Design review: a nanobody against a RelE/StbE-family toxin

The target is a bacterial toxin of the RelE/StbE family, the toxin half of a toxin-antitoxin module; the sequence used may be one domain of the full protein. The binder is a nanobody, a single antibody domain that usually meets its target through three loops, CDR1 to CDR3. Structures and outcomes alike are computed here, and nothing has been measured.

Target sequence: MIKSFADSETEKIWKGYKSSKLPPEIHKRAFAKLLIINSAEKEDDLRIPPGNKFEHLLGDLKDYYSIRINNQWRIQFKFLNNEAYEVQIVDYH
Starting nanobody sequence: DVQLVESGGGLVQPGGSLRLSCAASGDFDKIASMGWYRQAPGKQRELVATIYNWDVIKYADSVKGRFTISRDNAKNTVYLQMNSLRPEDTAVYYCNAILLSRSGTRNSYWGQGTLVTVSS

Modelled complex:
Amino acid sequence: MIKSFADSETEKIWKGYKSSKLPPEIHKRAFAKLLIINSAEKEDDLRIPPGNKFEHLLGDLKDYYSIRINNQWRIQFKFLNNEAYEVQIVDYH
Amino acid sequence: DVQLVESGGGLVQPGGSLRLSCAASGDFDKIASMGWYRQAPGKQRELVATIYNWDVIKYADSVKGRFTISRDNAKNTVYLQMNSLRPEDTAVYYCNAILLSRSGTRNSYWGQGTLVTVSS
Repeated sequence: MIKSFADSETEKIWKGYKSSKLPPEIHKRAFAKLLIINSAEKEDDLRIPPGNKFEHLLGDLKDYYSIRINNQWRIQFKFLNNEAYEVQIVDYH
Repeated sequence: DVQLVESGGGLVQPGGSLRLSCAASGDFDKIASMGWYRQAPGKQRELVATIYNWDVIKYADSVKGRFTISRDNAKNTVYLQMNSLRPEDTAVYYCNAILLSRSGTRNSYWGQGTLVTVSS
């Protein structure tokens, strides 16, 4: 279950509001991925489908995970005790 | 206060069709999702179909290709078109809505249920 967002634009997408800062073409797919994160009961749930390209991040982001929206965009988040924190749509160039 | 009003259930022969409706009314800011669950005698309530923000839709595997969920945002109403009905579709169908209150709280609401019976 999603408990917090790291920015207001990600929270807008979750609540069904348009973001002027994020590309309109990713809004629906970003929401679908947020729904997967919200429904996850354990880390392994995030590996399905394989197109999520689920990753545990490294270095300064070692407490964070990501799943793929498309070739350019991912959702970054902490996942602890079946809950997601600091959820953020990020540009992954 | 919030009400969900369901309609459209009934008795139908196998292979037949029904269309369910559920209208949300009352004091809320935004609909986060609306959908349908069903419960057959002696079984747990199960998801049938849900439509979310951004028109993201989920179906139970058992109804894909036969049931279609849609909505009319102007009327705060969700529809379930049920085609190619089978006896195993017999159940009480419940409307569910997740609504965002004006204070930002997400609340879950349920209709009273409408019976669908598929029998010869």

Residues are numbered sequentially along each chain as shown, not by an antibody numbering scheme.

The site on the toxin combines two helical stretches with a loop. Ile13 and Trp14 lie at the end of one helix, and Gly16, Tyr17 and Lys18 follow in the loop. His27, Lys28, Phe31, Ala32 and Leu35 line another helical stretch. The surface is therefore mixed: greasy and aromatic around Phe31 and Leu35, positively charged at the lysines, with backbone groups available for hydrogen bonds. In the starting model, the nanobody covers it mainly with CDR2, through Tyr52, Asn53, Trp54 and Val56, while Asp29 and Lys30 of CDR1 reach the loop around Tyr17. Each design below is compared with the current lead, which at the outset is the starting nanobody.

1. The swap is Y52F, in CDR2. Tyr52 of the binder lies against the target's Phe31 and Leu35, and phenylalanine keeps the ring but drops the hydroxyl. This design is predicted to be tolerated, scoring level with the current lead, which stays in place. Phe52 rests on the same two target residues. The hydroxyl probably contributes little here, since the contacts survive without it.

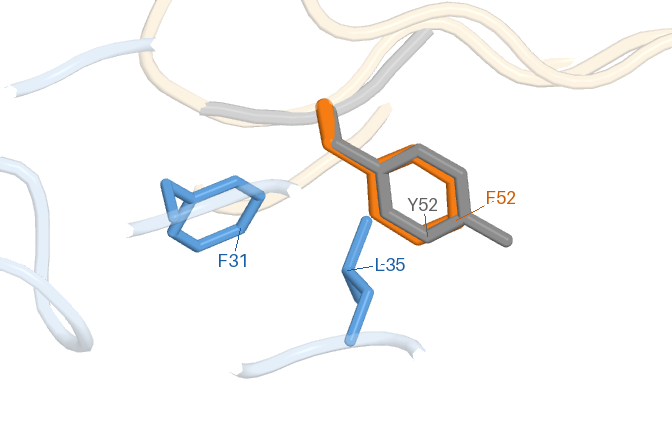
Close-up of Y52F, with the old side chain in gray, the new one in orange and the target's Phe31 and Leu35 in blue. The close-ups each come from a single predicted structure, whose polar contacts are dashed; the text counts only contacts that most of the models share.

2. The swap is V56M, also in CDR2. Val56 nestles against Lys28, Phe31 and Ala32 of the target, and methionine is nonpolar too, but longer and more flexible. The design scores far below the current lead, which is kept. The model no longer settles on a trustworthy placement, so there are no new contacts to read. One plausible reason is that the longer chain is hard to fit where a compact one sat.

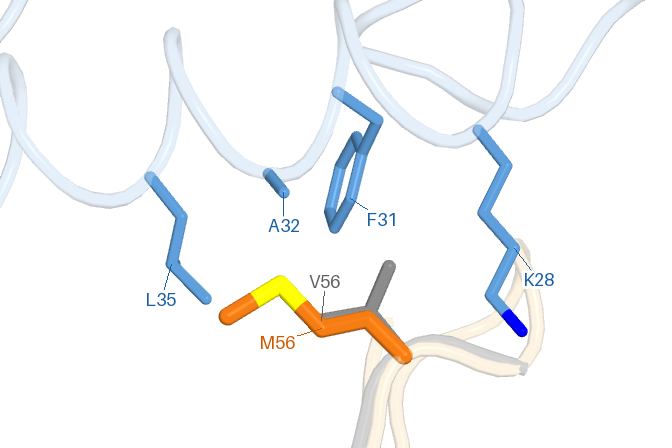
Close-up of V56M laid onto the earlier design's pose, with the target's Lys28, Phe31, Ala32 and Leu35.

3. The swap is D55G, between the two CDR2 residues Trp54 and Val56. Asp55 makes only slight contact with the target's Lys28, and glycine removes its side chain and negative charge altogether. By the score the design is greatly inferior, and the current lead stands. No reliable binding arrangement emerges. Such a light contact does not readily account for so large a drop; the loss of a negative charge near a lysine may be part of it.

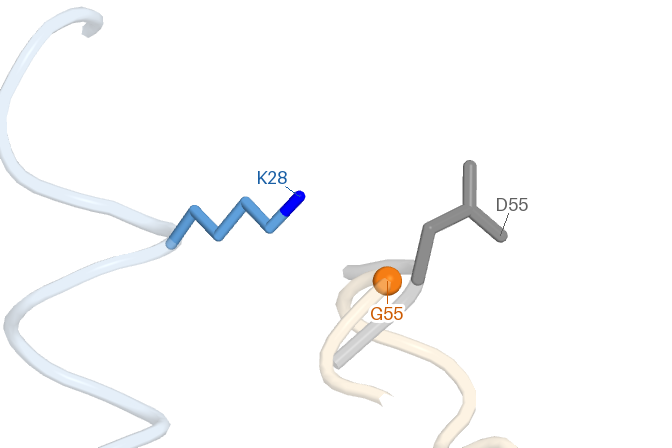
Close-up of D55G laid onto the earlier design's pose, with the target's Lys28.

4. The swap is Y52V, returning to the CDR2 position that faces Phe31 and Leu35 of the target. Valine keeps a nonpolar side chain there but gives up the aromatic ring and much of the size. The calculation strongly disfavors this design, and the current lead is unchanged. The predicted complex loses its definition, leaving no contacts to compare. Valine is probably too small to cover the surface that the tyrosine ring covers.

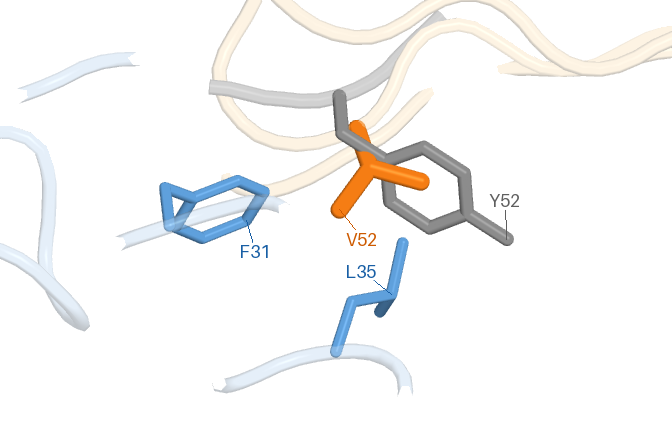
Close-up of Y52V laid onto the earlier design's pose, with the target's Phe31 and Leu35.

5. The swap is K58W, toward the end of CDR2. Lys58 only grazes the target's Leu35, and tryptophan puts a large aromatic group in place of a slender, charged chain. The design is predicted to be severely damaging to binding, so the current lead carries on. The model cannot place the binder with any confidence. The old contact is too slight to explain this; the added bulk is a possible cause, but no more than that.

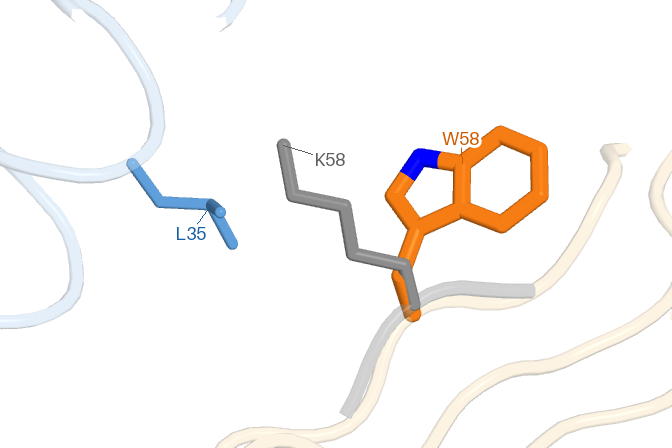
Close-up of K58W laid onto the earlier design's pose, with the target's Leu35.

6. The swap is N53L, in CDR2. Asn53 hydrogen-bonds to the backbone of the target's Trp14 and sits against Gly16 and Phe31; leucine is similar in size but cannot make that hydrogen bond through its side chain. The design is favored by the calculation and becomes the current lead. Leu53 keeps Gly16 and Phe31 and adds Lys15, while the binder's Arg106, in CDR3, now hydrogen-bonds to the Trp14 backbone. A nonpolar side chain probably suits the neighborhood of Phe31 better than a polar amide.

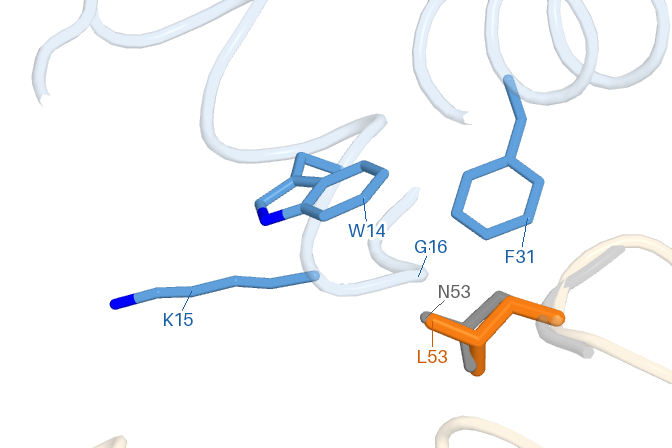
Close-up of N53L, with the target's Trp14, Lys15, Gly16 and Phe31.

7. The swap is V56K, on the new lead. Val56 still contacts Lys28, Phe31 and Ala32 of the target, and lysine brings a long chain with a positive charge. The design is computed to be highly unfavorable, and the current lead remains. The prediction offers no dependable pose. Placing a positive charge beside the target's Lys28, in otherwise nonpolar surroundings, likely works against the interface.

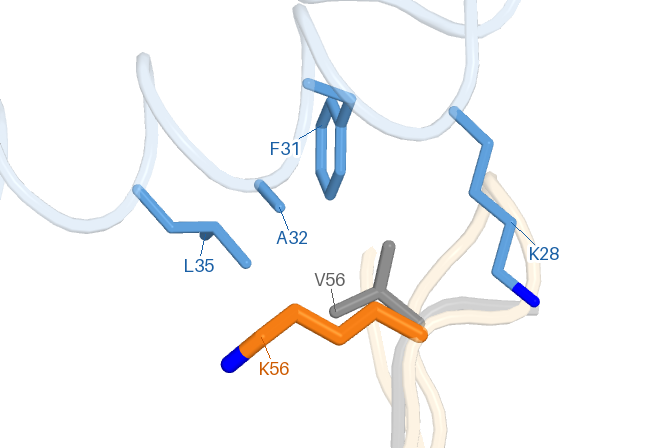
Close-up of V56K laid onto the earlier design's pose, with the target's Lys28, Phe31, Ala32 and Leu35.

8. The swap is D29S, in CDR1. In the current lead, Asp29 has only a marginal contact with the target's Tyr17; serine is smaller, polar and uncharged. The score hardly moves, so the swap is predicted to be tolerated, and the current lead is retained. Ser29 makes no lasting contact with the target. The aspartate's light touch on Tyr17 therefore seems to add little in this setting.

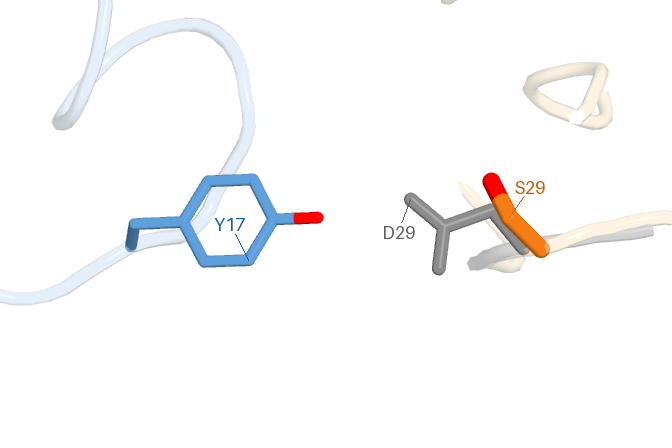
Close-up of D29S, with the target's Tyr17.

9. The swap is R106L, in CDR3. Arg106 hydrogen-bonds to the backbone of the target's Trp14 and also lies against that residue. Leucine is nonpolar and has no side-chain group for such a bond. The design scores below the current lead, which is not replaced. Leu106 has no stable contact with the target. Losing the arginine's hydrogen bond is a likely contributor.

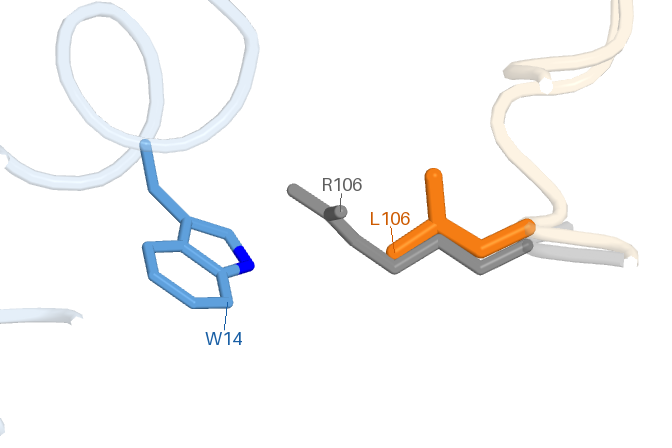
Close-up of R106L, with the target's Trp14.

10. The swap is Y52L, in CDR2. Tyr52 again covers Phe31 and Leu35 of the target, and leucine offers a larger nonpolar side chain than valine, though still without a ring. By the score this design is far inferior, and the current lead holds. The calculation returns no pose worth interpreting. With valine faring as badly and phenylalanine holding level, an aromatic ring appears to be what this position needs.

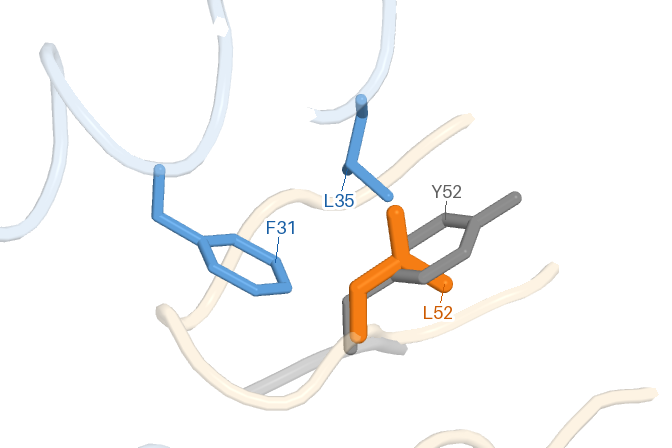
Close-up of Y52L laid onto the earlier design's pose, with the target's Phe31 and Leu35.

11. The swap is W54N, at the broadest contact in CDR2. Trp54 hydrogen-bonds to the backbone of the target's Ile13 and packs against Ile13, Gly16, Tyr17, Lys18, His27, Lys28 and Phe31. Asparagine is much smaller and polar. The design is predicted to be heavily damaging, and the current lead stays. The binder's position on the target becomes uncertain. A small amide probably cannot fill the space that the tryptophan occupies.

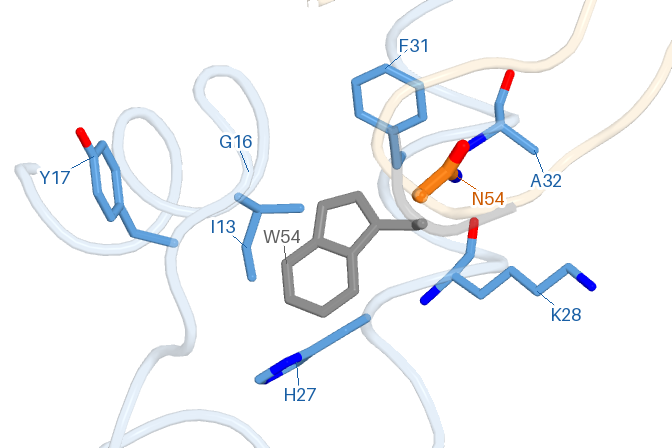
Close-up of W54N laid onto the earlier design's pose, with the target's Ile13, Gly16, Tyr17, His27, Lys28, Phe31 and Ala32.

12. The swap is L53M, at the CDR2 position now held by leucine. Leu53 touches Lys15, Gly16 and Phe31 of the target; methionine is also nonpolar but more flexible. The design is disfavored by the calculation, and the current lead is kept. Met53 touches the same three residues, yet Trp54 no longer packs on Ile13 and Arg106 loses its hydrogen bond to the Trp14 backbone. The cost thus seems to show up around the swap rather than at it.

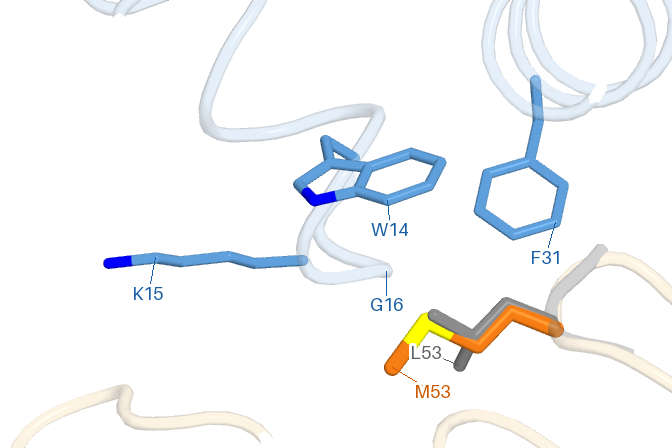
Close-up of L53M, with the target's Trp14, Lys15, Gly16 and Phe31.

13. The swap is V56I, in CDR2. Val56 packs against Lys28, Phe31 and Ala32 of the target, and isoleucine is only slightly larger, with the same branched, nonpolar character. The two designs are practically level by the score, so the current lead does not change. Ile56 keeps all three contacts and adds Leu35, while the binder's Leu100, in CDR3, now packs on Lys15. These extra contacts bring no clear predicted gain, and the model does not show why.

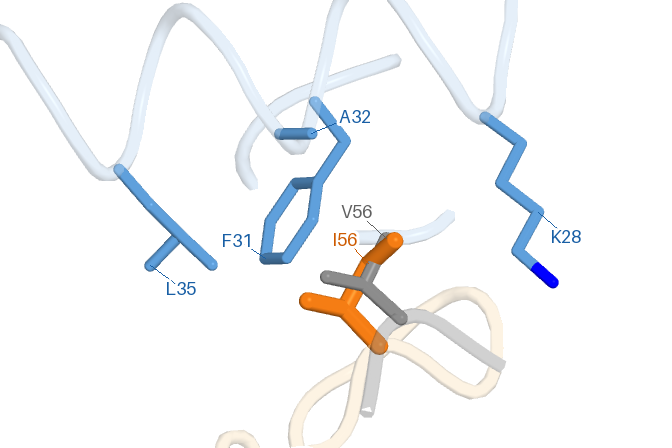
Close-up of V56I, with the target's Lys28, Phe31, Ala32 and Leu35.

14. The swap is W54I. Trp54 holds the backbone of the target's Ile13 and spreads from Ile13 and the Gly16-Lys18 loop to His27, Lys28 and Phe31; isoleucine is nonpolar but far smaller, with no ring. The design is computed to be very unfavorable, and the current lead remains. No well-defined complex is predicted. Since polar asparagine does equally poorly, greasiness alone does not seem to replace tryptophan's size and aromatic surface.

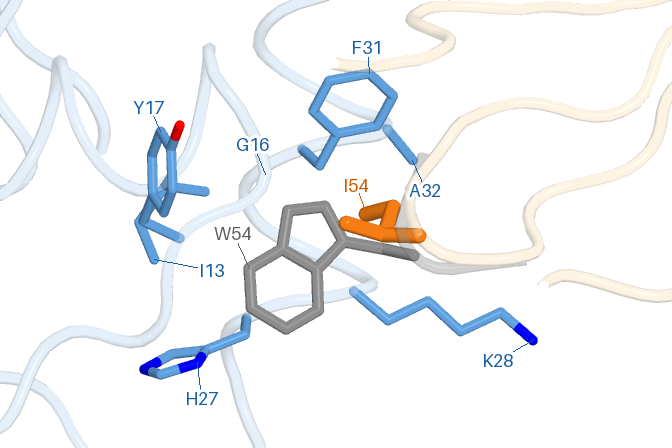
Close-up of W54I laid onto the earlier design's pose, with the target's Ile13, Gly16, Tyr17, His27, Lys28, Phe31 and Ala32.

15. The swap is Y52F once more, now with leucine at position 53. Tyr52 covers Phe31 and Leu35 of the target, as before. The design neither rises above nor falls below the current lead to any real degree, so the lead is not replaced. Phe52 makes the same two contacts. In this background too, the ring seems to matter and the hydroxyl does not.

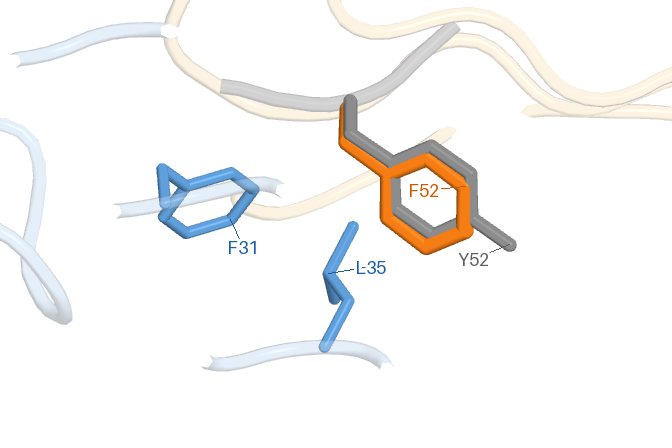
Close-up of Y52F in the later background, with the target's Phe31 and Leu35.

16. The swap is A32W, in CDR1. Ala32 has no lasting contact with the target, and tryptophan adds a large aromatic side chain. The design is predicted to be advantageous and becomes the current lead. Trp32 hydrogen-bonds to the backbone of Trp14 and packs on Trp14, Phe31 and Leu35. Lys30 gains a hydrogen bond to the Gly16 backbone and Leu100 packs on Lys15, while Arg106 gives up its bond to the Trp14 backbone. The likely benefit is new aromatic surface against a greasy, aromatic patch.

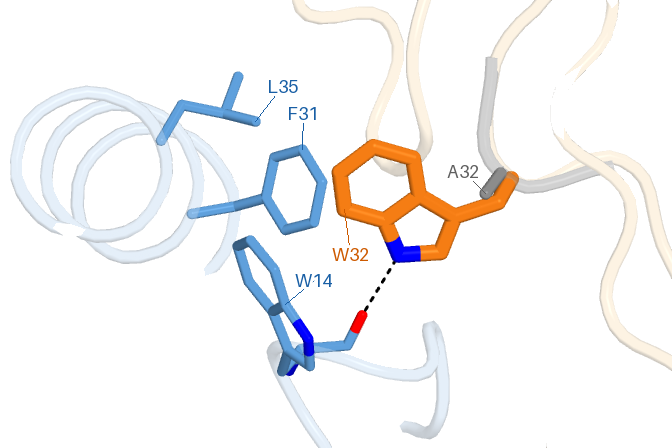
Close-up of A32W, with the target's Trp14, Phe31 and Leu35.

17. The swap is L53S, in CDR2. Leu53 packs on Lys15, Gly16 and Phe31 of the target; serine is small and polar. The design is inferior by the score, and the current lead stays. Ser53 reaches only Phe31. Trp32 picks up Lys15, but Lys30 loses its hydrogen bond to the Gly16 backbone and Trp54 its packing on Ile13. Serine probably leaves too little nonpolar surface here.

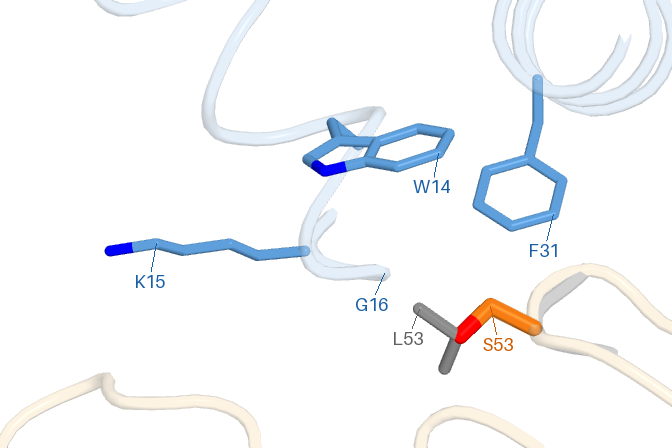
Close-up of L53S, with the target's Trp14, Lys15, Gly16 and Phe31.

18. The swap is L53W, at the same position. Leu53 lies against Lys15, Gly16 and Phe31 of the target, and tryptophan is nonpolar for the most part but much bulkier. The design scores far below the current lead, which is retained. Trp53 hydrogen-bonds to the Gly16 backbone and packs on Gly16, but loses Lys15 and Phe31, and Leu100 leaves Lys15 as well. The ring is probably too large for the place that leucine fills.

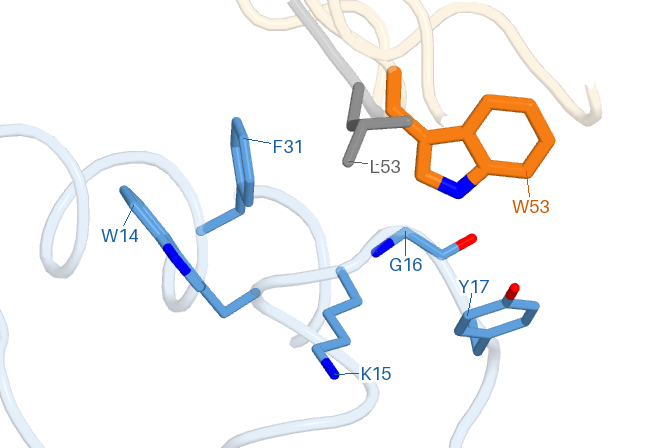
Close-up of L53W, with the target's Trp14, Lys15, Gly16, Tyr17 and Phe31.

The best design overall is the starting nanobody with N53L/A32W. It scores far above the start, and its interface is predicted with confidence, though whether it binds in reality is unknown.

Final nanobody sequence: DVQLVESGGGLVQPGGSLRLSCAASGDFDKIWSMGWYRQAPGKQRELVATIYLWDVIKYADSVKGRFTISRDNAKNTVYLQMNSLRPEDTAVYYCNAILLSRSGTRNSYWGQGTLVTVSS

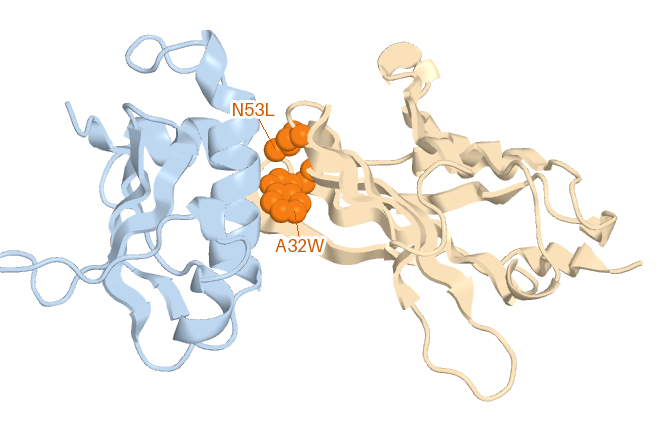
The whole final complex, with the target in pale blue, the binder in pale orange and the side chains that differ from the start as orange spheres.

What this target wants from a binder, as far as the predictions go, is a mostly nonpolar, aromatic CDR2 with support from CDR1. Position 54 carries the broadest contact and favors tryptophan; neither a small polar nor a branched nonpolar residue replaces it. Position 52 favors an aromatic ring against Phe31 and Leu35, with tyrosine and phenylalanine equivalent and valine and leucine poor. Position 56 favors a compact, branched nonpolar residue, valine or isoleucine, over a long flexible or positively charged one. Position 53 favors leucine over asparagine, methionine, serine and tryptophan, so both fit and greasiness seem to count.

In CDR1, tryptophan at position 32 is favored over alanine, though it is tested only with Leu53 already present. Asp29 looks replaceable, at least before Trp32 arrives. Arg106 helps in the background without Trp32; its value afterward is untested. The predictions also advise against D55G and K58W, for reasons the contacts leave largely open.